A phenylalanine sits on a β-strand of the bacterial CRISPR-associated endoribonuclease Cas2, beside a helix bearing both greasy and positively charged side chains. A 67-residue minibinder was modelled against this site, with a strand of its own lying alongside the target's. All structures and binding effects here are computed predictions, not experimental findings.

Target sequence: MSDPRRRYLVCYDIANPKRLRQVAKLLESYGTRLQYSVFECPLDDLRLEQAKADLRDTINADQDQVLFVSLGPEANDATLIIATLGLPYTVRSRVTII

Starting binder, the first working design: MTPVEQVASMQRKIARAEREDNFIIVTELTRREAELFLVANRRYGLREARRKPLTDEEIREIAREAQ

Structure prediction before any mutation:
């Protein structure tokens, strides 16, 4: 049996619009957007290393940063964190799309 | 632990991890620390939430909003 997945918040600050789109698209294959520059990604150890490698190939080390925050085993669940904040993450008014 | 102490703990953990790799940073936070981080990130953005020394007022605002 593989190691259980852990939930990660993946937060990024990307200085270039093209790389920004690439990072967002990449992270959509790993998880679900919570905020403008934050994804929630359930990852086991292998998937975590794959995501880091993909990001490393995409971002510019001098200008960009990515933060992975482990929230522990998936069973502890990001749903509780979102409920504590009181907002559904799929209908946020914080981001205006033009 | 008070909300102010929890924000401080969150910032220390991120700063420690950033010293190991300031490009792709990996850290672990408690559930409460992660909630505070999400509030701080929403208000101030990634760089401000983890690196800028926050004022006492900013810390109290983050803690209040995370109630």
């Amino acid at each position: 049996m593989s190691d259980p997945r852990r939930r990660y918040l993946v937060c990024y600050d990307i200085a270039n619009p093209k790389r920004l789109r690439q990072v967002a698209k990449l992270l959509e294959s790993y998880g679900t957007r919570l905020q403008y520059s934050v994804f929630e990604c359930p990852l086991d150890d292998l998937r975590l290393e794959q995501a880091k490698a993909d990001l490393r190939d995409t971002i510019n080390a001098d200008q960009d940063q990515v933060l992975f925050v482990s929230l522990g085993p998936e069973a502890n669940d990001a749903t509780l964190i979102i409920a504590t904040l009181g907002l559904p993450y799929t209908v946020r008014s914080r981001v205006t799309i033009i | 632990m008070t909300p102010v102490e929890q924000v401080a703990s969150m910032q220390r953990k991120i700063a420690r991890a950033e010293r190991e790799d300031n490009f792709i940073i990996v850290t672990e936070l408690t559930r409460r620390e992660a909630e505070l981080f999400l509030v701080a990130n929403r208000r101030y953005g990634l760089r401000e939430a983890r690196r800028k020394p926050l004022t006492d007022e900013e810390i109290r605002e983050i803690a209040r909003e995370a109630q």

## Trial 1: I24K

The I24K variant's predicted affinity sank far below the working design's. On the binder's strand, Ile24 had nestled among the target's Lys52, Leu55, Arg56, Ile59 and Phe68. With lysine, no reliable pose emerged, probably because a positive charge suits neither the greasy patch nor its positive rim.

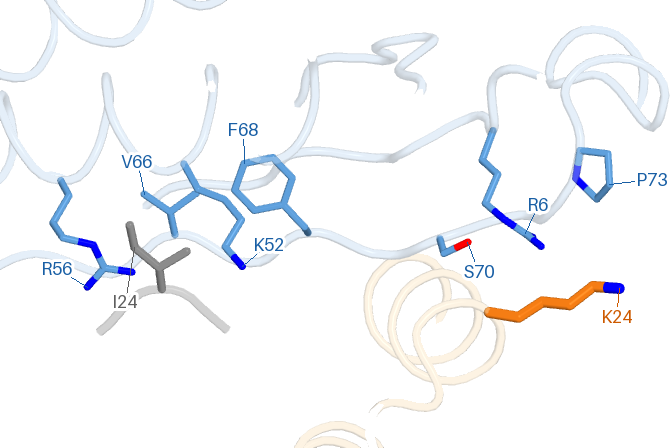
I24K overlaid on the earlier pose, with the old side chain gray, the new one orange and target residues, including Lys52, Arg56 and Phe68, blue. The close-ups each come from a single predicted structure, whose polar contacts are dashed; only those that persist from model to model count as bonds in the text.

## Trial 2: I25W

Per the model, binding after I25W moved sharply downward. The binder's Ile25 had made backbone hydrogen bonds to the target's Val66 and Phe68 while its side chain rested on Leu67. The variant could not be placed with confidence, suggesting that tryptophan was too bulky for the paired strands.

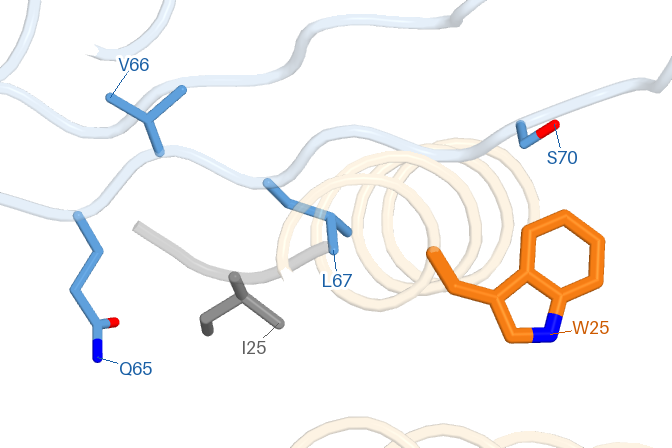
I25W overlaid on the earlier pose, near target Gln65, Val66 and Leu67.

## Trial 3: I25R

With I25R applied instead, predicted binding again went far down, and the pose was uncertain. Arginine is long and charged, whereas isoleucine is compact, greasy and comfortable in a strand, a likelier match for the target's Leu67.

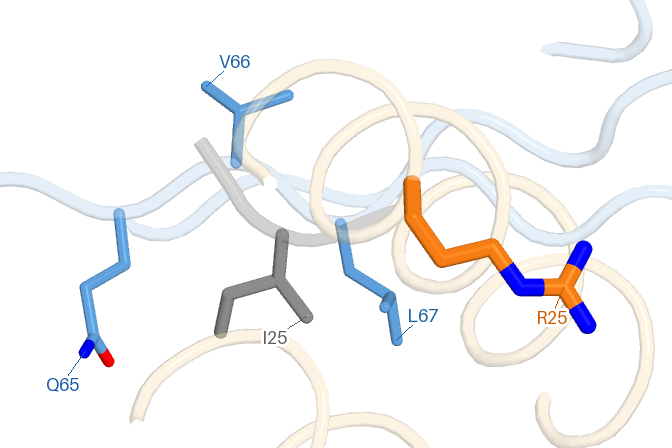
I25R overlaid on the earlier pose, beside target Gln65, Val66 and Leu67.

## Trial 4: V26L

For V26L, the computed strength of binding shrank greatly. Val26, on the binder's strand, had leaned against the target's Lys52 and Phe68, but leucine yielded no convincing complex. It adds just one carbon yet branches farther from the backbone, which may have spoiled the fit or weakened the strand.

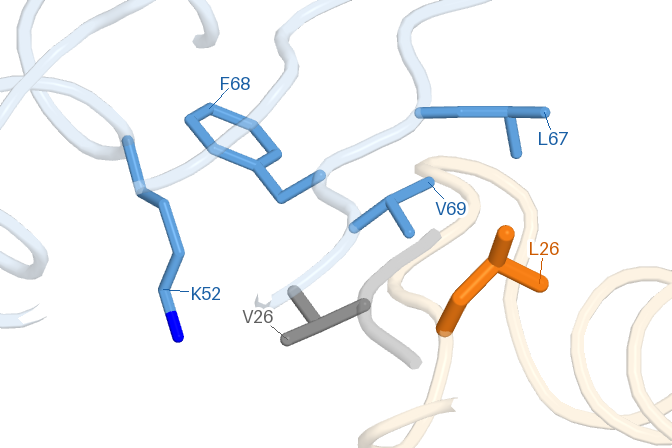
V26L with target Lys52, Leu67, Phe68 and Val69.

## Trial 5: T27W

The T27W swap severely decreased the binder's predicted affinity. Its Thr27 had continued the strand pairing through backbone hydrogen bonds to the target's Phe68 and Ser70, and touched Val69. Tryptophan left the pose unresolved, perhaps because its large rings could not fit where a small, branched side chain had.

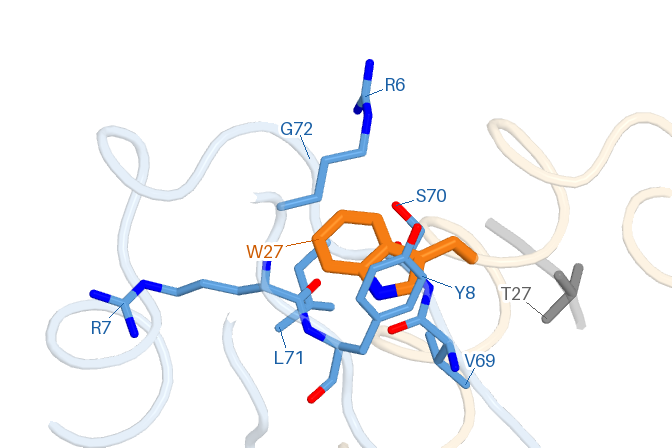
T27W overlaid on the earlier pose, near target Tyr8, Val69, Ser70 and Leu71.

## Trial 6: F23D

For F23D, the modelled result was a large loss in binding. In the loop before the binder's strand, Phe23 had contacted the target's Ile59 and Ala61 and shared a backbone hydrogen bond with Val66. Aspartate gave no dependable pose. Its charge may have been unwelcome beside those nonpolar residues and the target's Asp64.

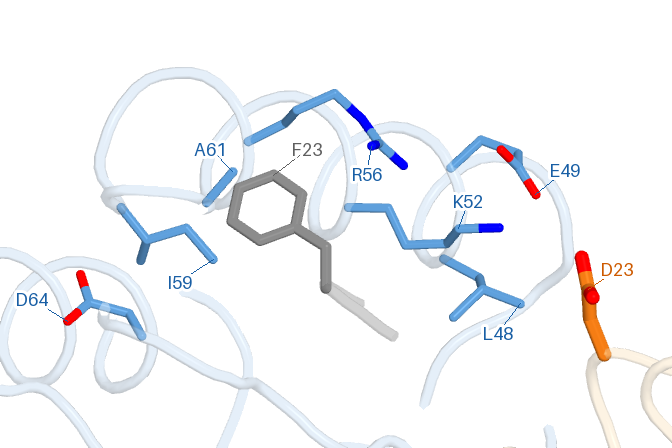
F23D overlaid on the earlier pose, with target Ile59, Ala61 and Asp64.

## Trial 7: N22P

The N22P variant's predicted affinity rose above the working design's. Asparagine and proline made the same backbone hydrogen bond to the target's Gln65, so contacts did not explain the gain. Proline restricts the backbone and may have held this binder loop in a suitable shape. The swap was carried forward.

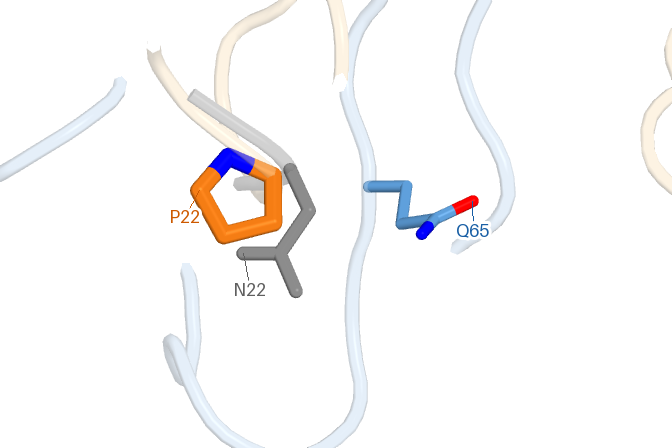
N22P beside target Gln65.

## Trial 8: F23S

After F23S, modelled binding moved strongly upward. In the working design, now carrying Pro22, Phe23 touched only the target's Ala61. Serine kept that contact and restored the backbone hydrogen bond to the target's Val66. A small, uncharged side chain may have let the loop settle into the strand pairing. Ser23 joined the working design.

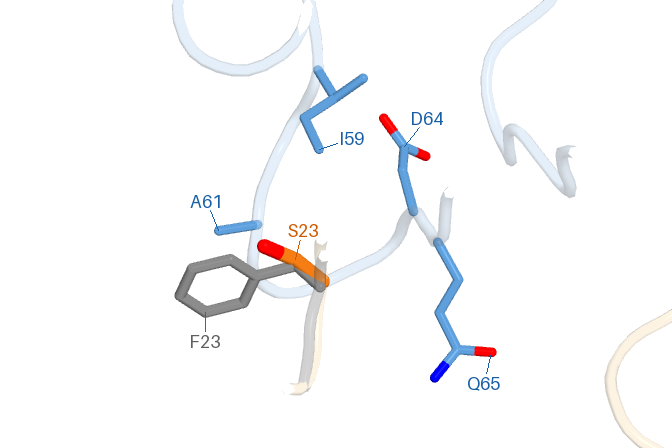
F23S with target Ile59, Ala61, Asp64 and Gln65.

## Trial 9: R50I

With R50I applied, predicted binding went up. Arg50, on the binder's third helix, had hydrogen-bonded to the target's Gln65, while isoleucine only grazed Gln65 and Leu67. That exchange hardly explains a gain, though shedding a flexible, charged side chain near a greasy surface may have helped. The swap was kept.

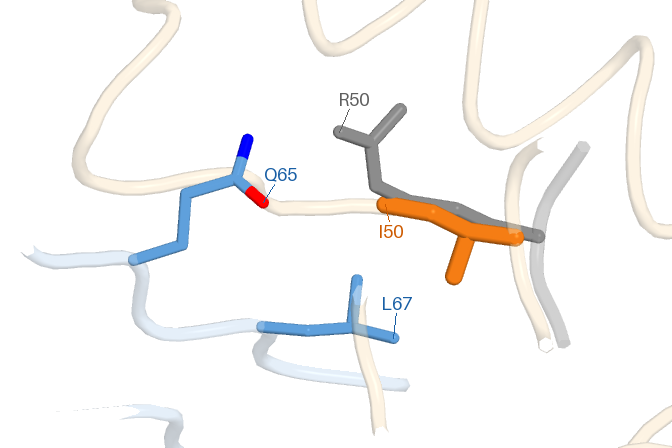
R50I near target Gln65 and Leu67.

## Trial 10: P22S

For P22S, the computed strength of binding held about steady. Serine preserved the backbone hydrogen bond to the target's Gln65, and the binder's Arg42 gained contact with target Leu87. Proline's rigidity was apparently dispensable in this background, but the working design retained it.

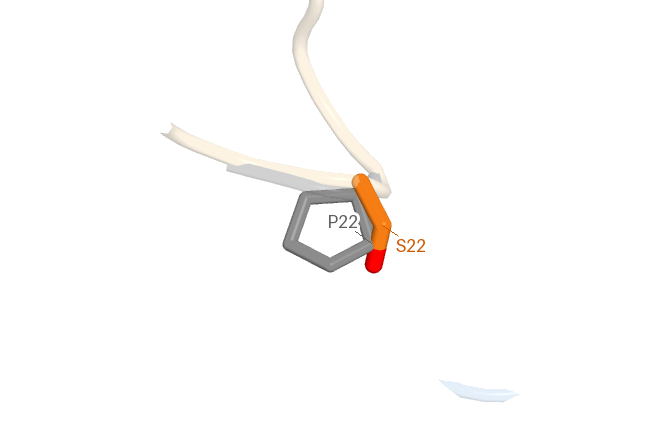
P22S, with no target residue close enough to be drawn.

## Trial 11: I24F

The I24F swap decreased predicted affinity. Phenylalanine still reached the target's Lys52, Leu55, Arg56 and Phe68, but traded Ile59 for Val66. Although contacts appeared elsewhere, the binder's Val26 lost touch with target Phe68. The ring seemed to offer suitable chemistry in a less suitable shape, and Ile24 stayed.

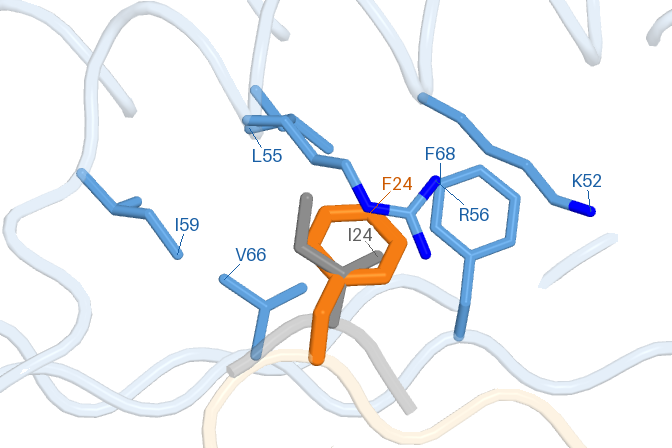
I24F among target Lys52, Leu55, Arg56, Ile59, Val66 and Phe68.

## Trial 12: A49P

For A49P, the prediction was a heavy loss in binding. Neither residue had a lasting target contact, though the binder's Leu38 parted from target Val38. Position 49 lies in the binder's third helix, and proline, which cannot donate a backbone hydrogen bond, plausibly distorted that part of the fold.

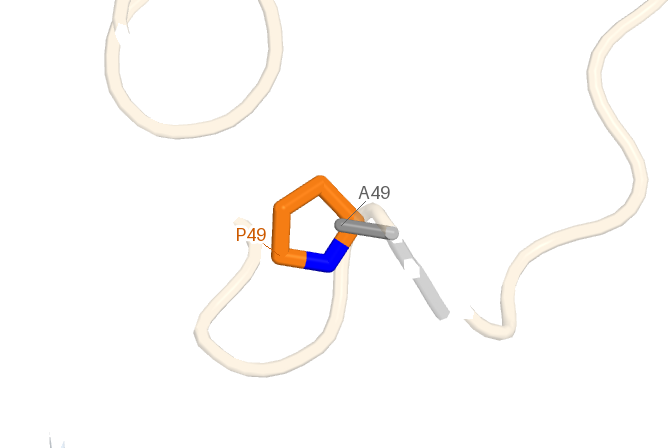
A49P, with no target residue within drawing range.

## Trial 13: I24K

Tried on the updated working design, I24K sank predicted affinity far below it. Lysine held none of isoleucine's contacts, and the pose shifted. Some contacts formed elsewhere, but the binder's Asp21 lost its salt bridge to target Arg56, while Pro22 and Ser23 let go of target Gln65 and Ala61. The retained swaps evidently could not offset a positive charge here.

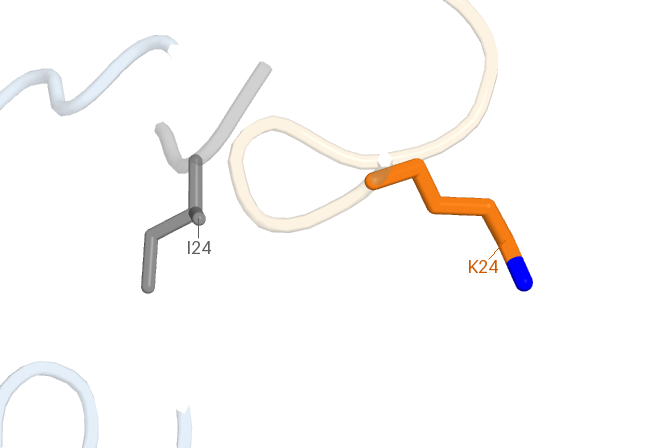
I24K with the old binder overlaid on the new pose and no target residue near enough to draw.

## Trial 14: S23T

Per the model, binding after S23T moved neither clearly up nor down. Threonine kept serine's contacts, touched the target's Ile59 and hydrogen-bonded to the backbone of Ala61, while the binder's Ile24 slipped off target Leu55. Either small hydroxyl-bearing residue seemed to suit the loop, and Ser23 stayed.

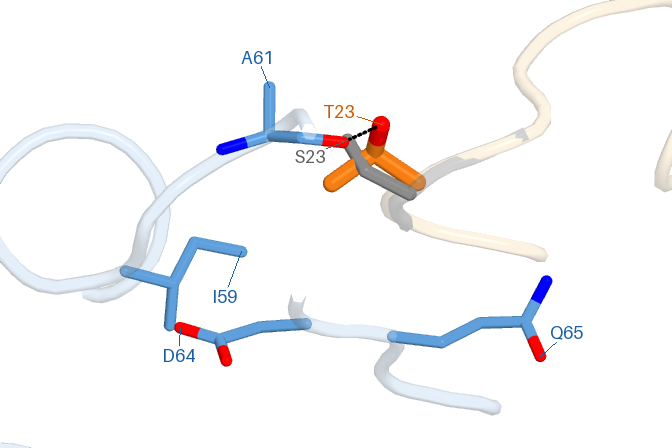
S23T with target Ile59, Ala61, Asp64 and Gln65.

## Trial 15: R47Q

With R47Q applied, predicted binding stayed roughly flat. Arg47, on the binder's third helix, had formed a salt bridge with target Asp13 at the start, but by now only brushed Asp13 and Gln65. There was probably little to lose, and glutamine's hydrogen bond to Gln65 brought no clear advantage. The swap was set aside.

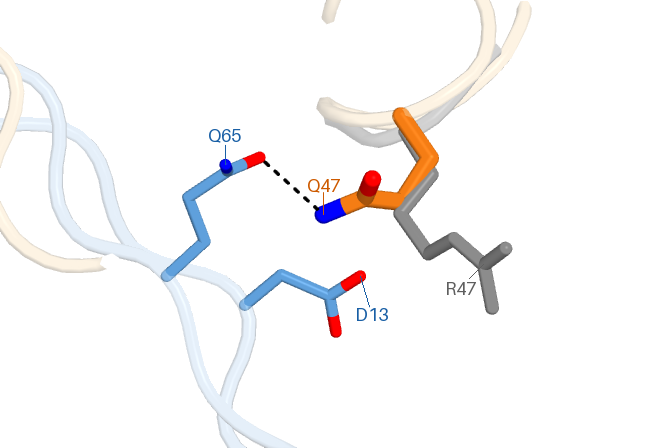
R47Q near target Asp13 and Gln65.

## Trial 16: E35W

For E35W, the modelled strength of binding persisted largely unchanged. Glu35, on the binder's second helix, had skimmed the target's Ile81, whereas tryptophan lay against Leu80 and Ala83. Extra greasy contact here apparently counted for little, and the swap was not kept.

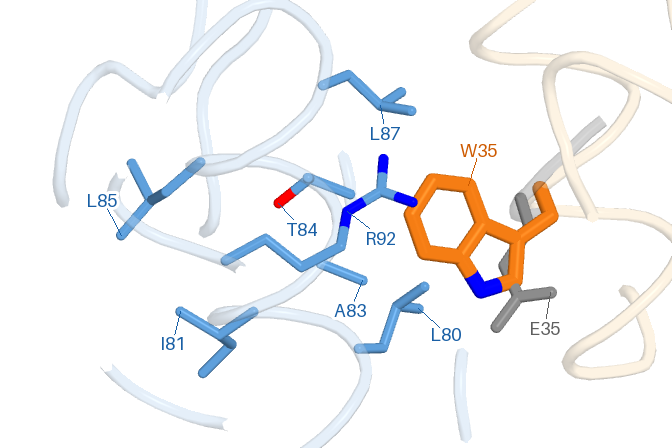
E35W with nearby target residues including Leu80, Ile81 and Ala83.

## What the predictions favor

The best design overall was N22P/F23S/R50I, with a confidently modelled interface and predicted binding far better than the start's.

Final sequence: MTPVEQVASMQRKIARAEREDPSIIVTELTRREAELFLVANRRYGLREAIRKPLTDEEIREIAREAQ

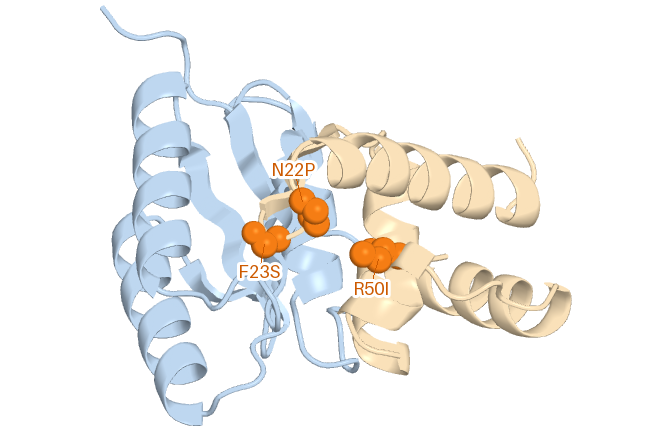
The whole final complex, with the target pale blue, the binder pale orange and the N22P/F23S/R50I side chains as orange spheres.

The predictions favor a binder strand that pairs with the target's backbone at Val66, Phe68 and Ser70, using side chains that branch close to the backbone. The binder's Ile24 fills the patch between the target's helix and Phe68, its Ile25 covers target Leu67, and its Val26 and Thr27 continue the strand. The binder's Phe37, Leu38 and Leu46 add greasy contacts across the target's sheet, though none was varied.

In the preceding binder loop, the models prefer serine or threonine at 23 and accept proline or serine at 22, with Asp21 facing target Arg56. Isoleucine is favored over arginine at binder position 50, while 35 and 47 tolerated the swaps tried. The things to avoid are positive charge at 24 or 25, aspartate at 23, larger side chains from 24 to 27, and proline in the helix at 49.